The target is a eukaryotic NlpC/P60 domain-containing protein, or possibly a single domain of it.

Target sequence: MRFQYLLQLLLCVSLFTLAESGWTWYKIWKVARNYSQKESSKWGVWRSWGWRFDYFGKNKCNLFVYDVLNEAGAKAPNRKPGKTSPIGANEWANPRSTYVKNTGCYRVVSFRQKRGGDIIAFGRYKTSGHVGIVSIGGEYISAGDYRVVEKSIPRNSSSIFRTTVWRYTC

The binder is a minibinder of 69 residues.

Starting sequence: QPSFSPKNPDEAKTPAGREALRRELLRRAGVPADDARANAQINQMLDGNPAIVAAKLPKMVKKLKELLQ

Folding the sequences together gives this model.
Amino acid sequence: MRFQYLLQLLLCVSLFTLAESGWTWYKIWKVARNYSQKESSKWGVWRSWGWRFDYFGKNKCNLFVYDVLNEAGAKAPNRKPGKTSPIGANEWANPRSTYVKNTGCYRVVSFRQKRGGDIIAFGRYKTSGHVGIVSIGGEYISAGDYRVVEKSIPRNSSSIFRTTVWRYTC
Amino acid sequence: QPSFSPKNPDEAKTPAGREALRRELLRRAGVPADDARANAQINQMLDGNPAIVAAKLPKMVKKLKELLQ
Repeated sequence: MRFQYLLQLLLCVSLFTLAESGWTWYKIWKVARNYSQKESSKWGVWRSWGWRFDYFGKNKCNLFVYDVLNEAGAKAPNRKPGKTSPIGANEWANPRSTYVKNTGCYRVVSFRQKRGGDIIAFGRYKTSGHVGIVSIGGEYISAGDYRVVEKSIPRNSSSIFRTTVWRYTC
Repeated sequence: QPSFSPKNPDEAKTPAGREALRRELLRRAGVPADDARANAQINQMLDGNPAIVAAKLPKMVKKLKELLQ
């Protein structure tokens, strides 16, 4: 009986499947972390977004996430299908976002289930929301006012009314 | 010293126009001319795109004031 070879084949297929599903989260996380490690200023307030000068003078945390997802080969949500039209941080913070759900590539997970490469978004009182990429060690990566930073995920903040975590599934 | 004119935003690319715009940004932000944080922000704004700052001055001042708080 070649039971040993059948078991080895099943293990190889399982490892290949796990590697493919885990690969996209790793690519999302790795792309984001490369920008935080070099402290990139590409999404700073006093920078344009590529050739789109109407983003000059605006916070760009959502554009950082959009660019990370696309560079990682993930399907990023758009407001208008087939057009470069990133959703805002408040839309990412909405766990019922049809823009995110209609991609077919994201599911909401609980904060306790968060892992590296997940998208984390905060709904805020009295200001616009914020969005970034979950990292390791209770940290996340986001475009701040001037540079991409990695910092602790806020816990028990009175300015945040909602934290939403989205997991890429494609 | 000539006043900055927002009708000619490309004048902000010249040294004289940039300096006029710097003074106007400080005045509208309501900060002293020697405020170190304000001047650092204004340098980044004008190094980034002085013509856009001039063309969209009220929005740029609003964002500047938000960052200085």

The site lies mostly in target loops, which present Val45, Trp46, Phe56, Gly57, Asn59, Asp145 and Tyr146, while a helix adds Phe53. The binder meets this aromatic surface with helices 3, 4 and 5 and the loop after helix 3. Every structure and binding label here comes from computation, with no experiment behind it. Each candidate is made from and compared with the reference, the best design so far.

## Candidate 1: N49I

Variant N49I is annotated as strongly lowering predicted affinity. Binder Asn49, in the loop after helix 3, rests against target Phe56, but with isoleucine no reliable complex emerges. A side chain branched close to the backbone may distort the loop, so Asn49 stays.

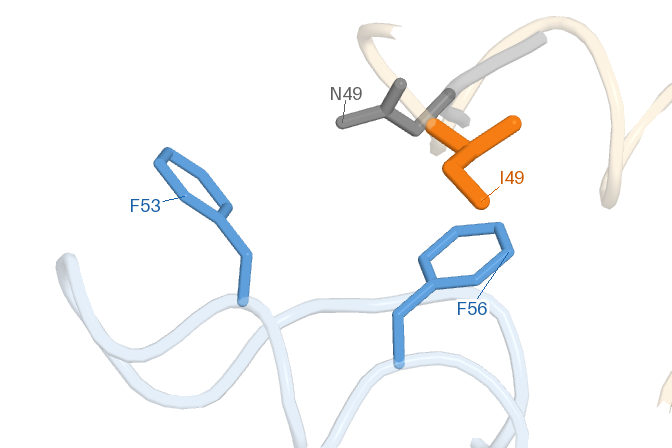
N49I overlaid on the reference pose, with the old side chain gray, the new one orange, and target Phe53 and Phe56 blue. These views use one predicted model apiece and draw its polar contacts as dashes; the discussion ignores those that don't recur across predictions.

## Candidate 2: Q41H

Q41H is predicted to make the binder hold the target about as well as before. Binder Gln41, on helix 3, hydrogen-bonds to target Trp46 and Tyr146 and lies against the latter. Histidine, also polar, preserves these contacts, and binder Gln44 now reaches Tyr146. With no clear gain, the reference keeps glutamine.

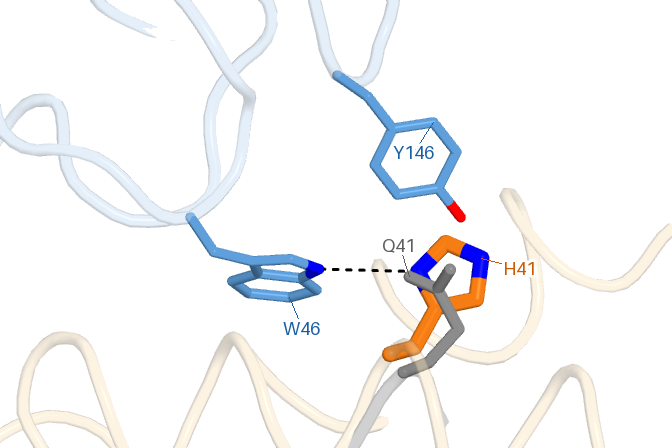
Q41H beside target Trp46 and Tyr146.

## Candidate 3: M45Y

Against the target, the modelled M45Y form performs far worse than the reference. Binder Met45, on helix 3, packs against target Trp46, whereas the tyrosine variant has no dependable placement. A rigid ring may not fit where flexible methionine does, and Met45 is retained.

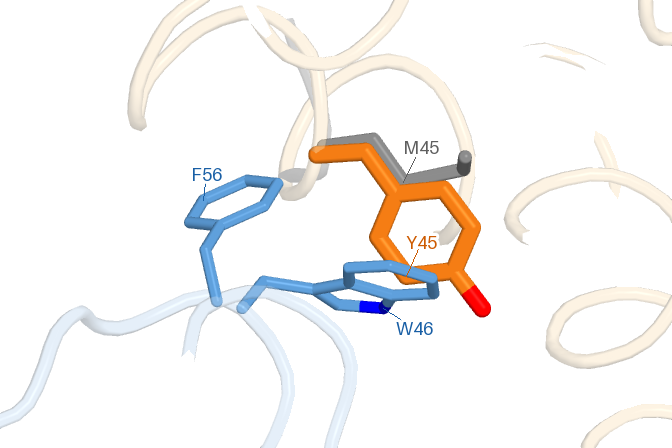
M45Y overlaid on the reference pose, with target Trp46 and Phe56.

## Candidate 4: Q41F

Q41F is evaluated for its effect on binding, and the computed call is strongly unfavorable. Phenylalanine cannot make the hydrogen bonds that binder Gln41 forms with target Trp46 and Tyr146, and the binding mode becomes uncertain. Since histidine is tolerated, lost polarity is a plausible cause. Gln41 stays.

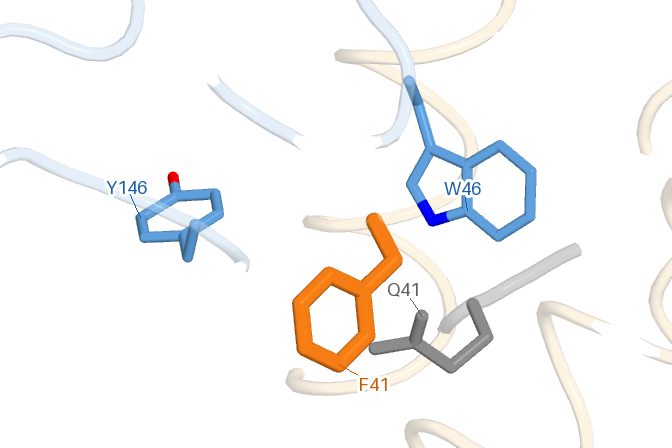
Q41F near target Trp46 and Tyr146.

## Candidate 5: I52T

Relative to the reference, I52T is expected to bind far worse. Binder Ile52, on helix 4, sits against target Phe53 and Phe56, and the variant yields no trustworthy pose. Threonine is smaller and carries a hydroxyl, probably a poor match for these nonpolar rings. It is dropped.

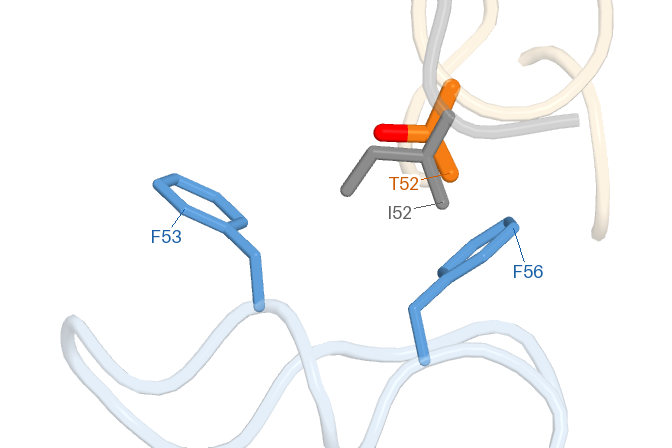
I52T beside target Phe53 and Phe56.

## Candidate 6: M45E and L64Y

Predicted binding strength for M45E with L64Y is far lower than for the reference. Binder Met45 leans on target Trp46, which Leu64 on helix 5 only grazes. The variant cannot be placed reliably and is set aside. Burying a charge beside the indole could be costly, though the replacements are not separated.

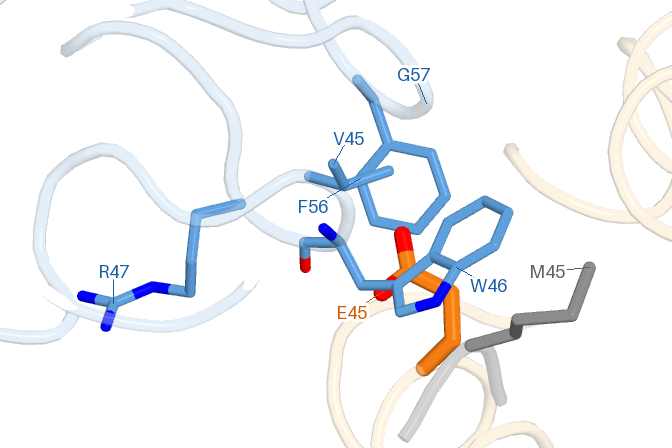
M45E overlaid on the reference pose, with target Val45, Trp46 and Phe56.

## Candidate 7: I52T and L67E

Variant I52T with L67E is annotated as sharply lowering predicted affinity. Binder Ile52 contacts the target phenylalanines, and Leu67 on helix 5 contacts target Val45, Trp46 and Asp145. No convincing complex remains. Glutamate might repel Asp145, but I52T alone already causes a large drop. Neither is kept.

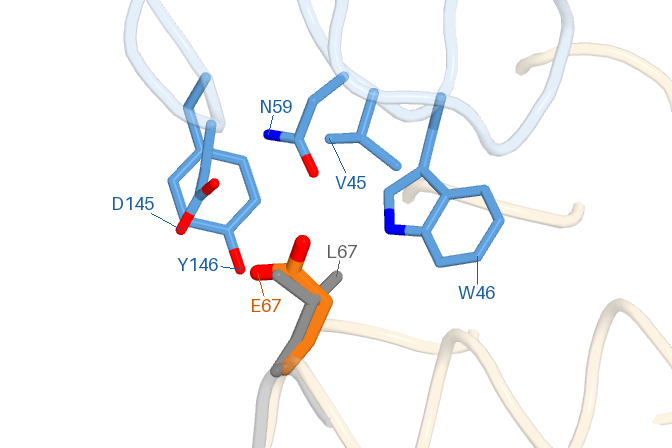
L67E overlaid on the reference pose, with target Val45, Trp46 and Asp145.

## Candidate 8: I52P and K56M

Together, I52P and K56M are predicted to make the binder bind worse. Unlike isoleucine, Pro52 merely brushes target Phe53 and misses Phe56. Binder Gln44 also loses target Trp46, and binder Asn49 loses Phe56. Binder loop position 56 has no lasting target contact as either lysine or methionine. The thinner packing suggests a role for proline without isolating it, and the reference stands.

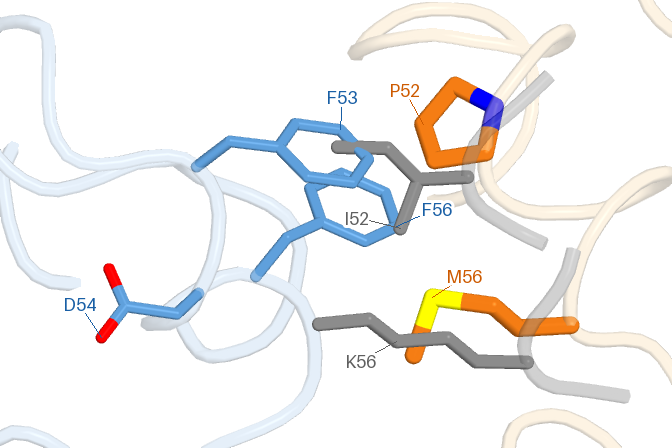
I52P and K56M with target Phe53, Asp54 and Phe56.

## Candidate 9: L64F

Against the target, the modelled L64F form performs better than the reference. Position 64 on helix 5 only grazes target Trp46 with either side chain. Nearby, binder Gln41 gains packing against Trp46 and loses its hydrogen bond to target Tyr146, while binder Gln44 comes to rest on Tyr146. The larger ring may act indirectly by adjusting how the helices sit. L64F enters the reference.

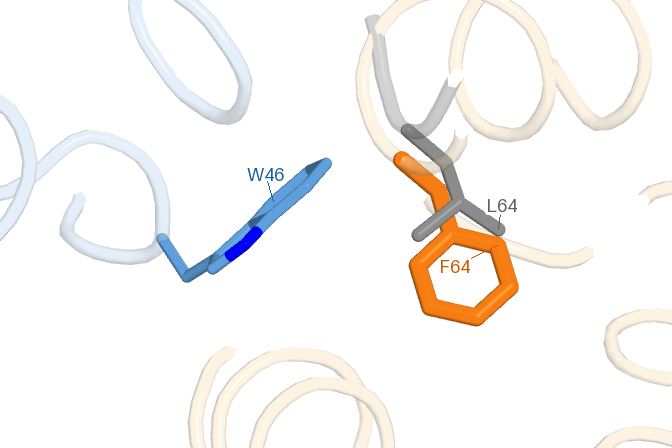
L64F near target Trp46.

## Candidate 10: K59N and L67F

For K59N with L67F, the computed call on binding is strongly unfavorable. Binder Lys59 on helix 5 has no stable target contact, whereas Leu67 in the reference nestles among target Val45, Trp46, Asp145 and Tyr146. The variant has no settled pose and is discarded. Phenylalanine may crowd that spot, although K59N could also contribute.

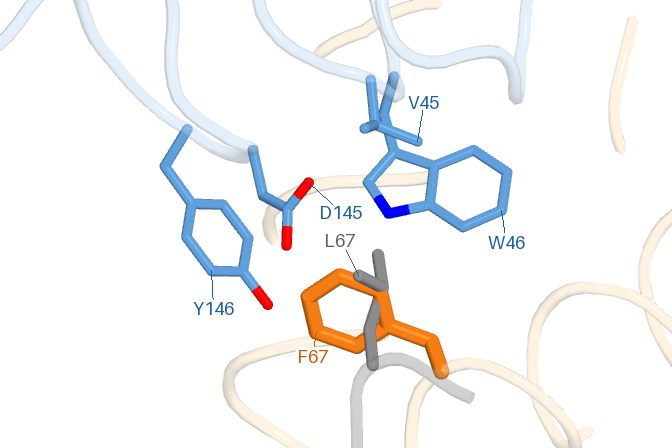
L67F among target Val45, Trp46, Asp145 and Tyr146.

## Candidate 11: M45E and L67A

Relative to the reference, M45E with L67A is expected to bind far worse. Binder Met45 and Leu67 both press on target Trp46, and without them the placement is unreliable. One replacement adds charge and the other removes nonpolar bulk, so either could undermine this packing. Neither goes forward.

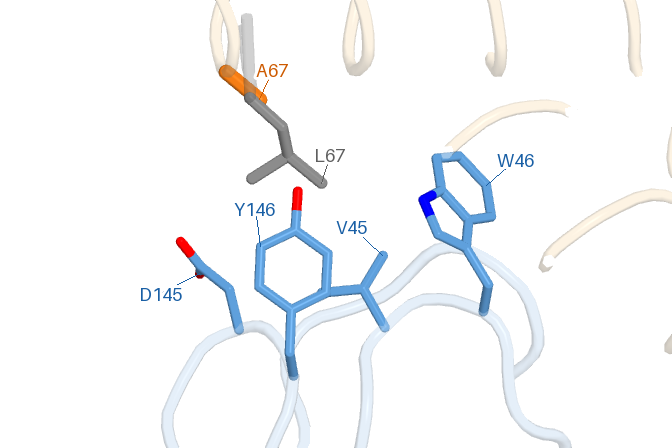
L67A overlaid on the reference pose, with target Val45, Trp46, Asp145 and Tyr146.

## Candidate 12: K63N

Predicted binding strength for K63N is far lower than for the reference. Binder Lys63, on helix 5, lies along target Val45 and Trp46 and hydrogen-bonds to target Asn59. Asparagine gives no credible complex, probably because it is too short to supply both the packing and the polar contact. Lysine stays.

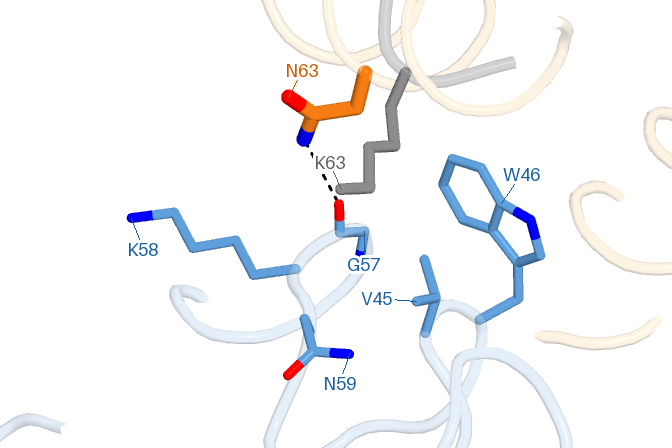
K63N with target Val45, Trp46 and Asn59.

## Candidate 13: M45L

Variant M45L is annotated as greatly lowering predicted affinity. Leucine is nonpolar like binder Met45, yet the contact with target Trp46 gives way to an uncertain pose. Taken with the tyrosine and glutamate variants, this suggests that methionine's slender, unbranched shape matters. The reference is unchanged.

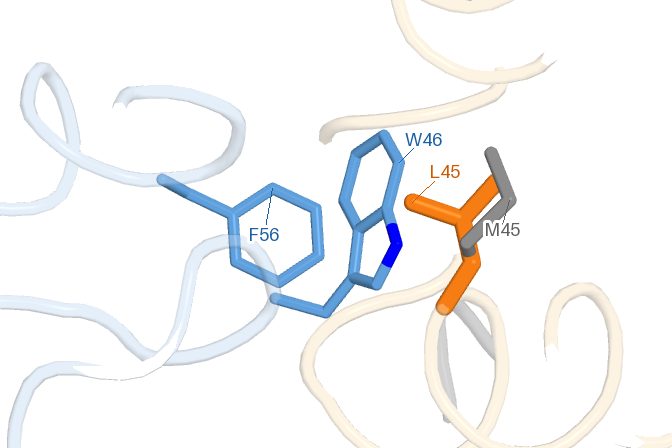
M45L overlaid on the reference pose, with target Trp46 and Phe56.

## Candidate 14: Q44M and M60W

Q44M and M60W together are predicted to make binding far worse. Binder position 44 on helix 3 still meets target Trp46 and Tyr146, and position 60 on helix 5 still meets target Trp46, Phe56 and Gly57. Binder Gln41 even regains its hydrogen bond to Tyr146. However, binder Ile52 loses target Phe53, and Lys63 loses target Val45 and its bond to target Asn59. Bulky tryptophan may push these neighbors away, but it is not tested alone. Both replacements are dropped.

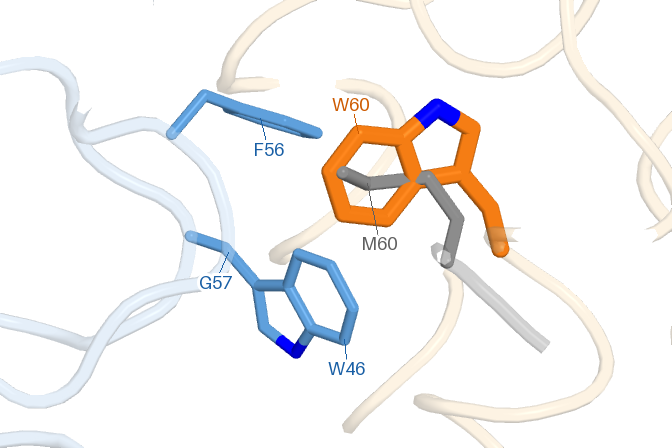
M60W beside target Trp46, Phe56 and Gly57.

## Candidate 15: Q44L and N49Y

The modelled form with Q44L and N49Y performs better than the reference. Binder Leu44 keeps glutamine's contacts with target Trp46 and Tyr146 while offering them a more nonpolar surface. Where binder Asn49 touches only target Phe56, Tyr49 also covers target Phe53 and Ser48 and hydrogen-bonds to the serine. This wider footprint plausibly helps, though the gain belongs to the pair. Both join L64F in the reference.

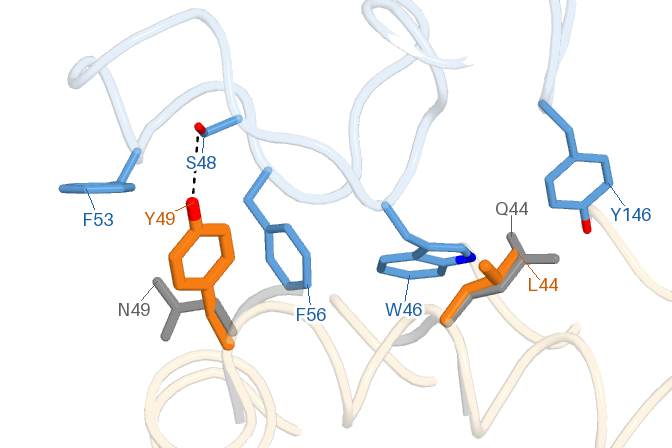
N49Y and Q44L with target Trp46, Ser48, Phe53, Phe56 and Tyr146.

## Candidate 16: K56E

K56E is evaluated for binding, and the computed call is strongly unfavorable. Binder Lys56 makes no persistent target contact from its loop, so the contacts do not explain why the pose becomes unreliable. Repulsion from target Asp54 is one untested possibility. Lys56 stays.

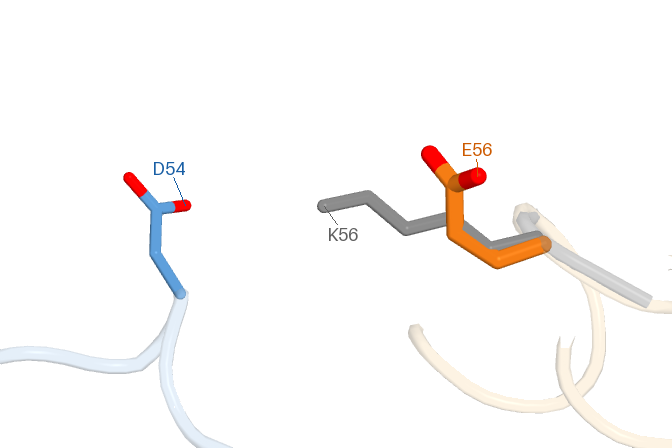
K56E overlaid on the reference pose, with target Asp54.

## Candidate 17: Y49I

Relative to the reference, Y49I is expected to bind far worse. Binder Tyr49 spans target Ser48, Phe53 and Phe56, while isoleucine again leaves the complex unresolved. It cannot hydrogen-bond through its side chain, and its poor showing against asparagine too suggests that its branching does not suit this loop. Tyr49 is retained.

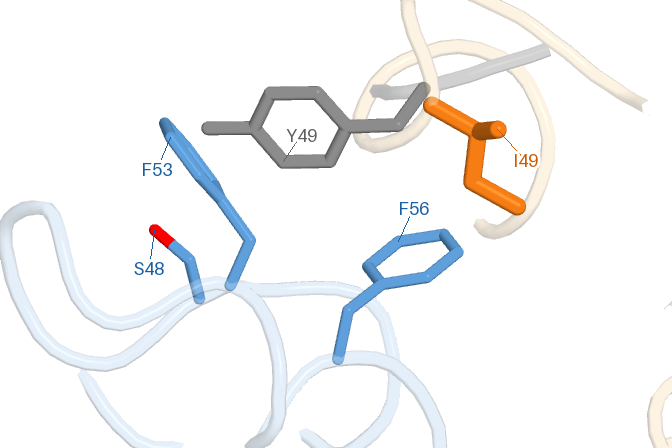
Y49I overlaid on the reference pose, with target Ser48, Phe53 and Phe56.

## Candidate 18: L67Y

Predicted binding strength for L67Y is far lower than for the reference. Binder Leu67 fits against target Val45, Trp46, Asp145 and Tyr146, but tyrosine yields no dependable arrangement. As in the pair containing L67F, an aromatic ring may be too large here. Leucine stays.

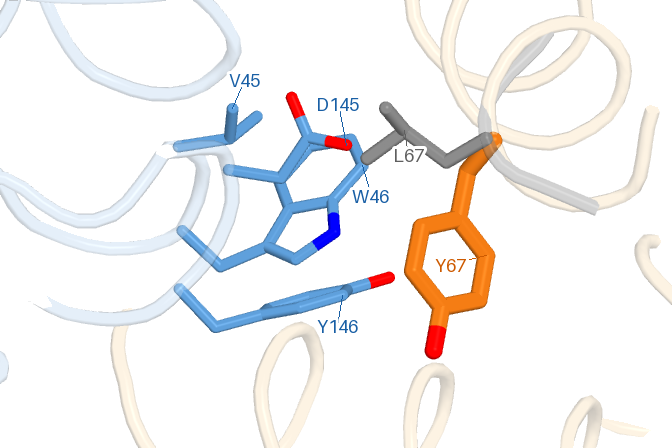
L67Y among target Val45, Trp46, Asp145 and Tyr146.

## Candidate 19: K63R and F64L

Variant K63R with F64L is annotated as strongly lowering predicted affinity. Binder Arg63 keeps target Trp46 and the bond to target Asn59, but leaves target Val45 for Gly57, hydrogen-bonding to its backbone. Binder position 64 still only skims Trp46. Binder Gln41 trades packing against Trp46 for packing and a hydrogen bond with target Tyr146, which binder Leu67 no longer touches. The added hydrogen bonds evidently do not compensate. Because F64L undoes an earlier gain, arginine's share is unclear, and neither is kept.

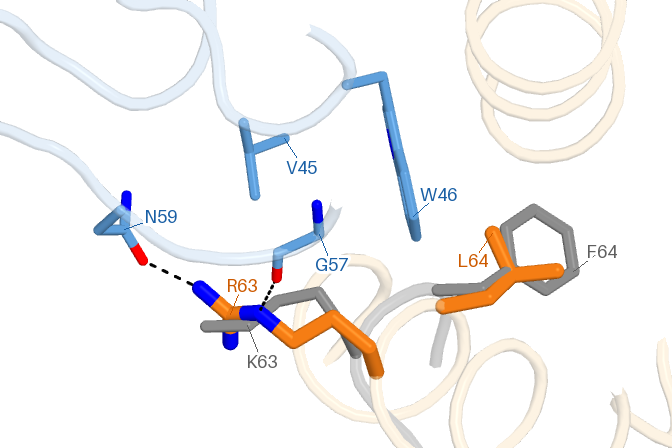
K63R and F64L with target Val45, Trp46, Gly57 and Asn59.

## The final design

The best design is candidate 15, which carries Q44L, N49Y and L64F. It is predicted to bind far better than the start, and its interface is modelled with confidence.

Final sequence: QPSFSPKNPDEAKTPAGREALRRELLRRAGVPADDARANAQINLMLDGYPAIVAAKLPKMVKKFKELLQ

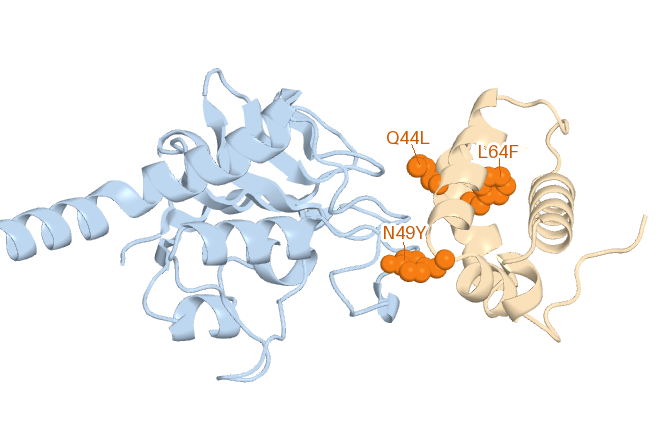
The final complex, with the target pale blue, the binder pale orange, and the Q44L, N49Y and L64F side chains as orange spheres.

## What this target wants

The predictions favor a binder that surrounds target Trp46 with closely fitted side chains. These are flexible methionine at binder position 45, leucine at 67, and a hydrogen-bonding residue such as glutamine or histidine at 41. Lys63 adds a long chain whose polar tip reaches target Asn59. Leu44 and Met60 complete the surface, though neither is tested alone, and Phe64 appears to help indirectly.

At target Phe53 and Phe56, they favor nonpolar packing from binder Ile52, with Val53 also against Phe56. Tyrosine at binder position 49, introduced alongside Leu44, covers both rings and bonds to target Ser48.

The predictions argue against leucine or tyrosine at binder position 45, phenylalanine at 41, isoleucine at 49, threonine at 52, glutamate at 56, asparagine at 63 and tyrosine at 67. Glutamate at 45 or 67, alanine or phenylalanine at 67, proline at 52, tryptophan at 60 and arginine at 63 also look risky, although they appear only in pairs.